Student: The target is a bacterial DUF3024 domain-containing protein: MALSEFEIKKCEKEIEDFMKLRRPPAHIRNKLDLGYRIDGQSVEIFEIRPQWRDPSKNMETPVAKATFVKTQGCWKVFWQRADLKWHGYEPAPKVKSFKDFLKIVAEDKHACFFG

The starting nanobody is: EVQLVESGGGLVQPGGSLRLSCAASGRTISRYTMAWYRQAPGKGRELVAGIRRSGRTGYADSVKGRFTISRDNAKNTLYLQMNSLRPEDTAVYYCAASSSALSLEFAFEEGVMQYWGQGTLVTVSS

In silico complex, binder last:
């Protein structure tokens, strides 16, 4: 079951605040930037880089994902490993709030999201 | 916003030790990448040591094995322990911080740093 319109707006506000702090300074953004998308029950965070074959185009590199589980009222937390697949985030596989997910990504205590 | 104040600089003989401190206020440093930079007279500012939000550290080759970066999140303070000091370590040392969430390649780039202290002078002289 997808996020409601109200839940989407709440997530958008929270992640926009996160992006305000966490995006690199403007003069770096042509080399590396940070973005997000909301897709169904999931919010994904990714890095944005120029494509090495065509630097006029960008590519997205997945970093973190949170998937809402409505029946449990929680968010599953994922990170992307070197195999380019989503894996459950073992230190905190589920969190109670989207803000808790953003805090985990911001702290990156285990270097899983940003190395 | 975060404010950074360095202390602990001074005059020391070659082979001596100093510990620099960078007191942060306004925000907790656990969510910031932090680093020490230095600028010798007539030279550009260069990275000395950095610490990522995870606690992983990186060092310039010229200071590896001699300098140790650490932080105390409870005291909201970043440290640089400098041992076996040499005349070429003479510089103004700056504490810097960034809230940006960046992969390792850019983590300690000077242009990413958003907050800077005023600097503390370290002179290594016989």
């Amino acid at each position: 079951m997808a996020l409601s319109e109200f839940e989407i707006k709440k997530c958008e506000k929270e992640i926009e605040d996160f992006m305000k702090l966490r995006r690199p300074p403007a003069h770096i953004r042509n080399k590396l930037d940070l973005g997000y998308r909301i897709d169904g029950q999931s919010v994904e965070i990714f890095e944005i880089r120029p494509q090495w074959r065509d630097p006029s185009k960008n590519m997205e590199t997945p970093v973190a994902k949170a998937t809402f589980v409505k029946t449990q009222g929680c968010w599953k937390v994922f990170w992307q490993r070197a195999d380019l697949k989503w894996h459950g985030y073992e230190p905190a596989p589920k969190v109670k709030s989207f803000k808790d997910f953003l805090k985990i990504v911001a702290e990156d205590k285990h270097a899983c999201f940003f190395g | 916003e975060v404010q950074l104040v360095e202390s602990g600089g001074g005059l020391v003989q070659p082979g001596g030790s100093l510990r620099l401190s960078c007191a942060a206020s306004g925000r907790t440093i656990s969510r910031y990448t932090m680093a020490w930079y230095r600028q010798a007279p007539g030279k550009g500012r260069e990275l000395v040591a950095g610490i990522r939000r995870s606690g992983r550290t990186g060092y310039a080759d010229s200071v590896k094995g001699r300098f140790t970066i650490s932080r105390d999140n409870a005291k909201n303070t970043l440290y640089l322990q400098m041992n076996s000091l040499r005349p070429e370590d003479t510089a103004v040392y700056y504490c810097a911080a960034s809230s940006s969430a960046l992969s390792l390649e850019f983590a300690f780039e000077e242009g990413v740093m958003q907050y800077w202290g005023q600097g503390t002078l370290v002179t290594v002289s016989s």

Tutor: Every structure and binding outcome here is a prediction, with no affinity measurement behind it.

Student: What do R31N in the binder's CDR1 and A101Y in its CDR3 do?

Tutor: This mutant is predicted to bind far worse than the start, which remains our reference, the best design so far. Binder R31 forms a salt bridge with target E107, while A101 rests against target R22 and F114. Asparagine removes the charge and tyrosine may be too bulky, but the mutant cannot be placed reliably, so both explanations are tentative.

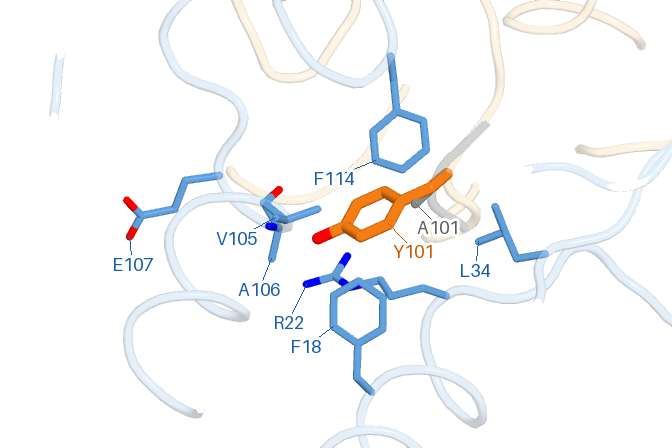
A101Y is shown near target R22 and F114, with the old side chain gray, the new one orange and target residues blue. Only one of the repeated predictions is pictured each time, with dashes for its possible hydrogen bonds; the discussion ignores those that don't recur across predictions.

Student: What about S103Y in CDR3?

Tutor: Predicted affinity falls sharply. The serine hydrogen-bonds to target R49 and, through its backbone, to target E47. No dependable binding mode emerges with tyrosine, which suggests that its ring does not fit this polar spot.

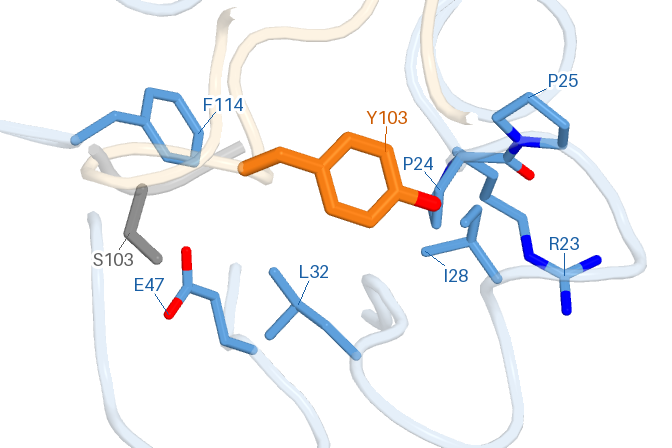
S103Y is overlaid on the reference pose, near target P24, L32 and E47.

Student: And R31Y with the CDR3 substitutions S99E and S100W?

Tutor: That is a poorer predicted binder. The two serines hydrogen-bond along target L21, R22 and R23, largely to the backbone. Larger side chains may obstruct that close approach, and tyrosine cannot keep R31's salt bridge. The mutant's placement is uncertain, and no substitution can be blamed alone.

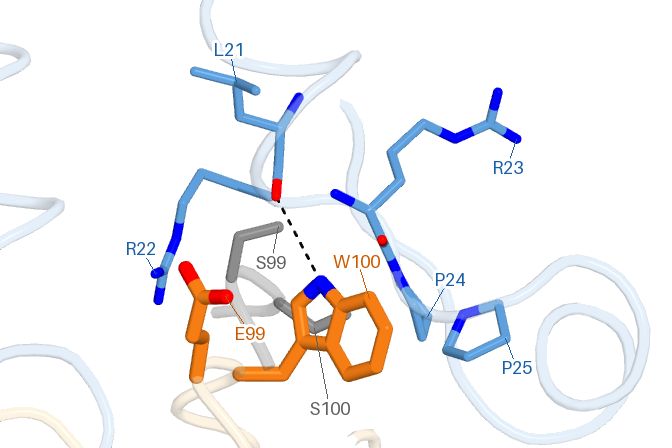
S99E and S100W appear beside target residues L21 to P25.

Student: How does S54R in CDR2 fare with S103N?

Tutor: It is strongly disfavored by the calculation. Binder S54 lies against target K109 and A111, where arginine could bring crowding and repulsion from the lysine. Asparagine, though polar, may not reproduce S103's hydrogen bonds. Without a trustworthy model of this complex, these remain inferences.

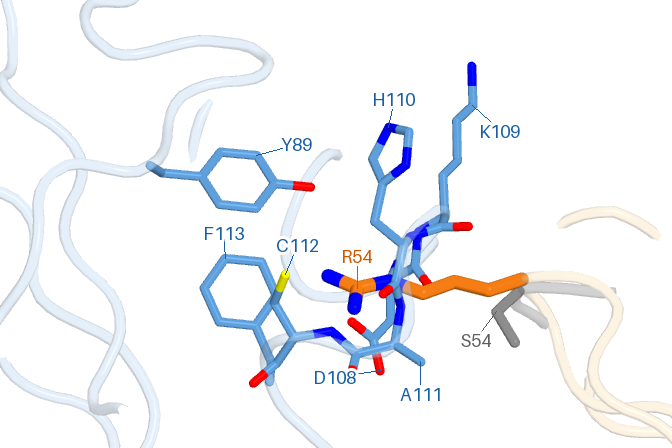
S54R is overlaid on the reference pose, near target D108, K109 and A111.

Student: What happens with S99T and A101L?

Tutor: The pair is predicted to bind better and becomes the reference. Threonine keeps serine's hydrogen bonds and adds packing against target L21. Leucine retains alanine's contacts, including the backbone bond to target R22, and also reaches target F18 and A106. It plausibly fills a hydrophobic hollow, though either substitution could supply the gain.

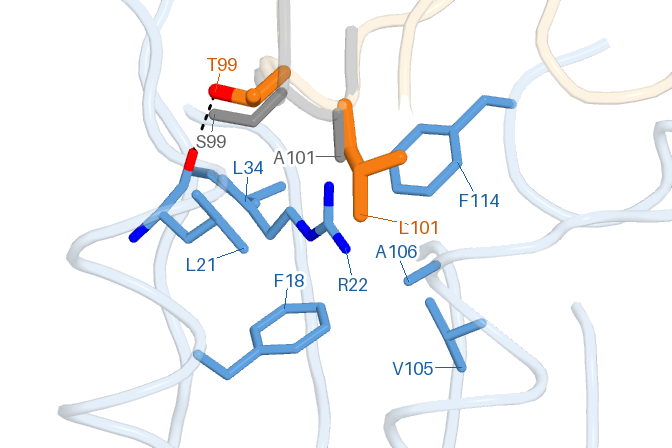
S99T and A101L are shown with target F18, L21, R22, A106 and F114.

Student: What about L101G with V112L, also in CDR3?

Tutor: Predicted affinity drops steeply, and no convincing pose is found. Glycine gives up all of leucine's side-chain packing and may loosen the loop. Binder V112 touches target I28, so enlarging it might contribute too.

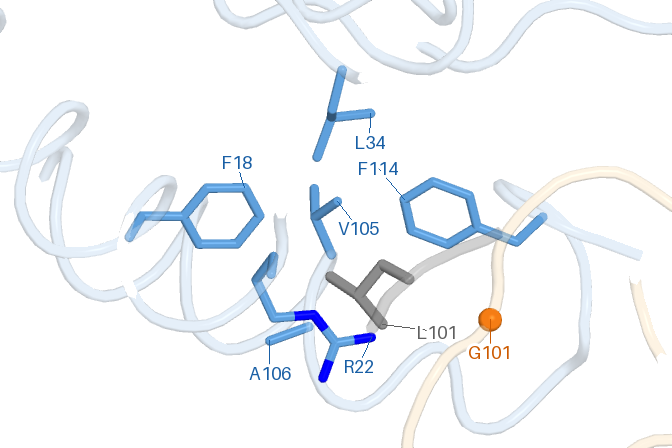
L101G is shown among target F18, R22, A106 and F114.

Student: And R31I alone?

Tutor: The calculation favors it, and it is carried forward. In the current reference, the arginine only grazes target R22, whereas isoleucine's backbone hydrogen-bonds to that residue. Its side chain may help indirectly, by settling CDR1 or removing a positive charge near the target's arginine.

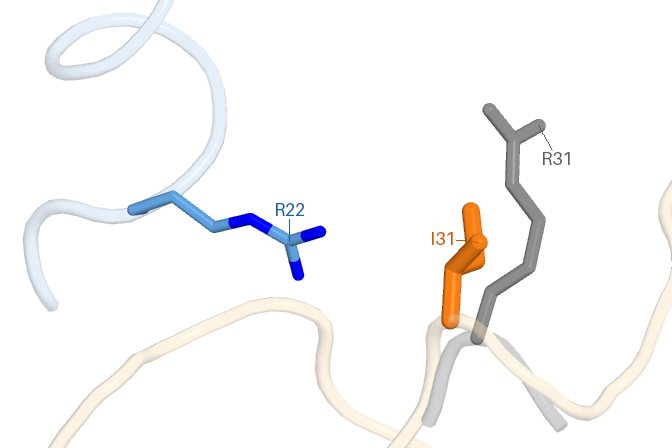
R31I is shown beside target R22.

Student: What do S100A and L102F do in CDR3?

Tutor: They give a better predicted binder, our new reference. The local contacts do not explain why: alanine loses the hydrogen bond to target R23, and phenylalanine keeps leucine's contact with target L32 but not P24. Elsewhere, binder S103 gains a hydrogen bond to target E47 and binder Q114 meets target P25, although I31 loses its backbone bond. The loop may have shifted favorably.

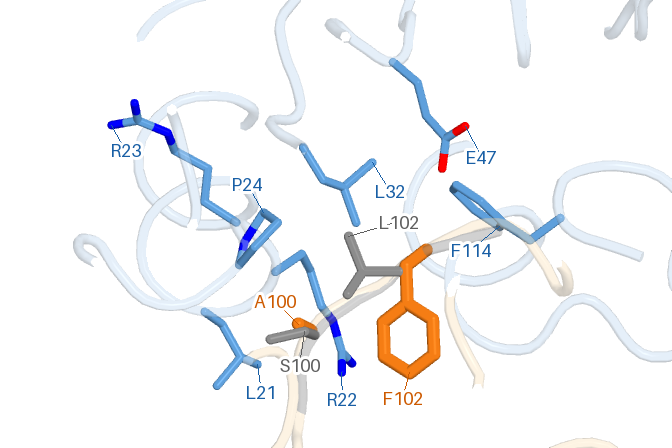
S100A and L102F appear with target R23, P24, L32 and E47.

Student: How about E105W and G111I, further along CDR3?

Tutor: This mutant is predicted to bind much worse. Binder E105's salt bridge with target R49 becomes simple packing, and G111's backbone hydrogen bond to target H27 gives way to contact with target I28. Nonpolar contact apparently fails to repay the lost polar interactions, though the two costs cannot be separated.

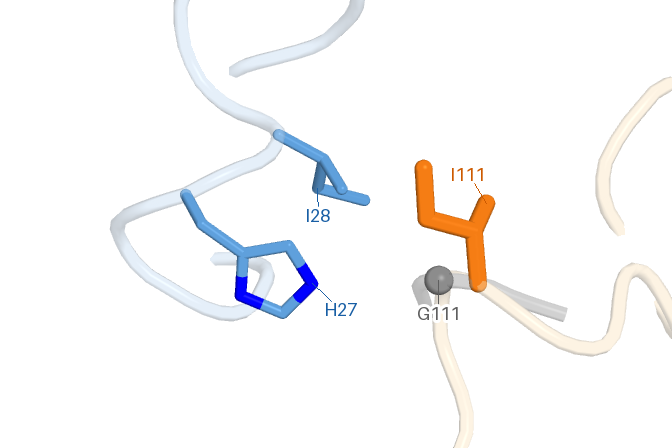
G111I is shown next to target H27 and I28.

Student: What does F106Y do in that loop?

Tutor: Predicted affinity falls. The phenylalanine lies against target L32 and R49, while tyrosine keeps only L32. In this setting, the added hydroxyl may displace the ring without gaining a hydrogen bond.

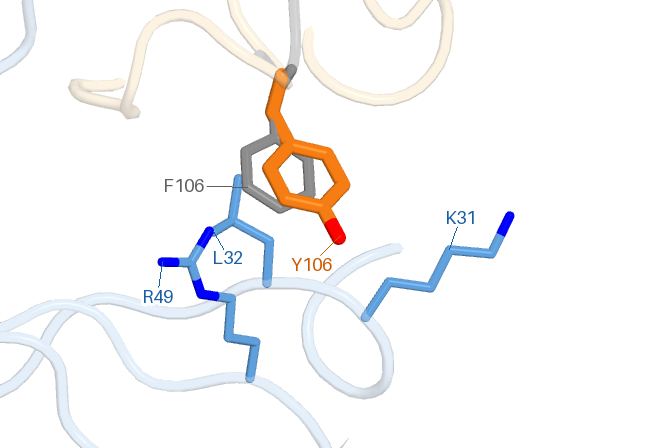
F106Y is shown with target K31, L32 and R49.

Student: And R53I in CDR2?

Tutor: Predicted affinity rises, so the reference takes this substitution. Arginine hydrogen-bonds to the backbone of target A106 but sits near the similarly charged target R22. Isoleucine instead leans on target E107, and relief from repulsion probably outweighs the lost bond. Binder I31 also regains its bond to target R22, and A100 settles against target P24.

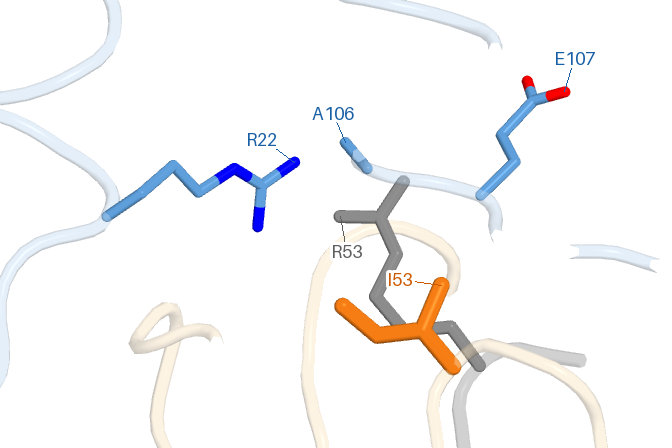
R53I is shown near target R22, A106 and E107.

Student: What about R52E in CDR2 with L101I?

Tutor: That is a far poorer predicted binder. Binder R52 hydrogen-bonds to the backbone of target F114, whereas glutamate finds no lasting partner. Binder Q114 also leaves target P25. Isoleucine touches the same residues as leucine, which points toward the charge reversal, but its different branching could matter too.

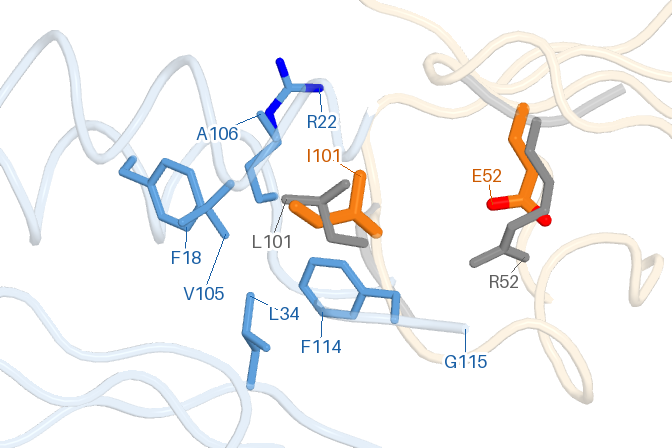
R52E and L101I appear with target F18, R22, F114 and G115.

Student: How do R52L, F102L and F106Y fare together?

Tutor: They are favored by the calculation, and all enter the reference. L52 loses arginine's hydrogen bond and merely brushes target F114. The restored L102 contacts target L32 and E47, and Y106 keeps both of phenylalanine's contacts while hydrogen-bonding to target R49. Since F106Y alone is disfavored in an earlier reference, its effect may depend on its neighbors, or the other substitutions may carry it.

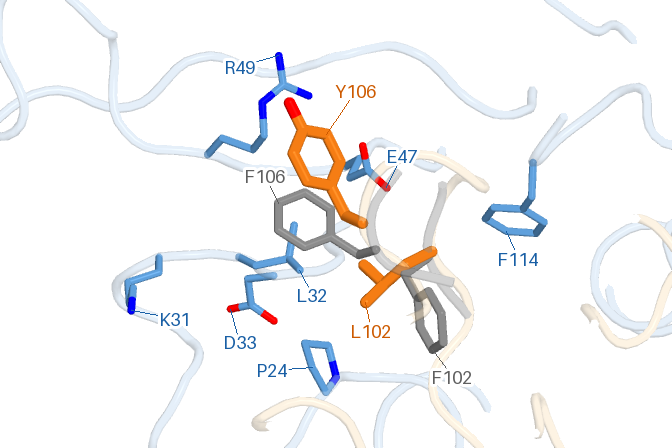
F102L and F106Y are shown with target L32, E47 and R49.

Student: What does A100Q do?

Tutor: It is predicted to bind far worse. Alanine touches target P24, while glutamine spreads across target R22 to P25. However, binder L104 loses its backbone bond to target F114, and L102 and S103 each lose a contact with target E47. Despite new polar contacts elsewhere, the longer side chain seems to push CDR3 out of position.

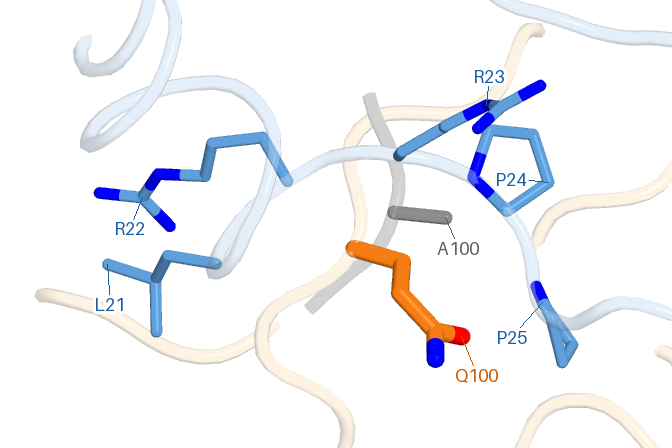
A100Q is shown along target residues L21 to P25.

Student: And L52F?

Tutor: The calculation disfavors it. Leucine's marginal contact with target F114 disappears, and the ring makes no consistent replacement. Binder S54 also loses target D108 and A111, suggesting that the extra bulk disturbs CDR2.

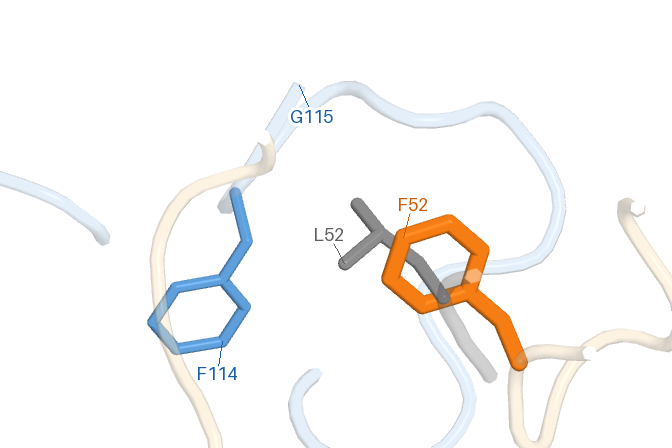
L52F is shown near target F114 and G115.

Student: Which design is best overall?

Tutor: It carries R31I, R52L, R53I, S99T, S100A, A101L and F106Y, and is predicted to bind far better than the start, with a confidently modelled interface: EVQLVESGGGLVQPGGSLRLSCAASGRTISIYTMAWYRQAPGKGRELVAGILISGRTGYADSVKGRFTISRDNAKNTLYLQMNSLRPEDTAVYYCAASTALLSLEYAFEEGVMQYWGQGTLVTVSS

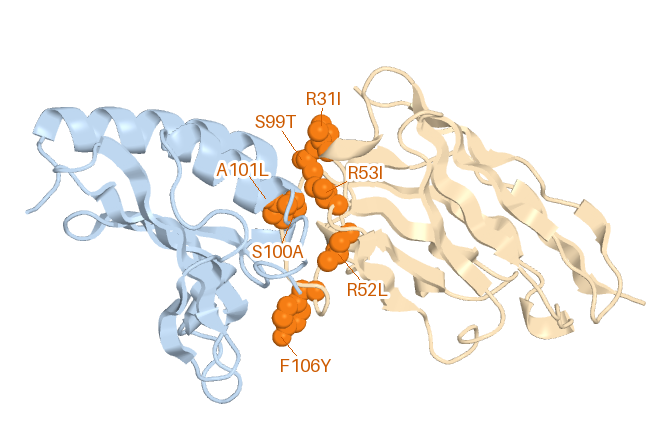
The final complex shows the target in pale blue, the binder in pale orange and the side chains that differ from the start as orange spheres.

Student: So what does this target want from a binder?

Tutor: The predictions favor an interface carried mainly by CDR3. Leucine at 101 sits among target F18, R22, A106 and F114, while compact threonine and alanine at 99 and 100 follow target L21 to P24. Leucine at 102 and an aromatic ring at 106 cover target L32, with tyrosine able to bond to target R49 in some settings. Serine at 103, glutamate at 105 and glycine at 111 appear worth keeping for their polar contacts. Many of these preferences rest on combined substitutions.

Outside CDR3, the predictions favor isoleucine over arginine at 31 and 53, near target R22, and retain a small serine at 54. They argue against bulky side chains at 100 and 103 and phenylalanine at 52, and, less certainly, against glutamate at 52 and glycine or tyrosine at 101.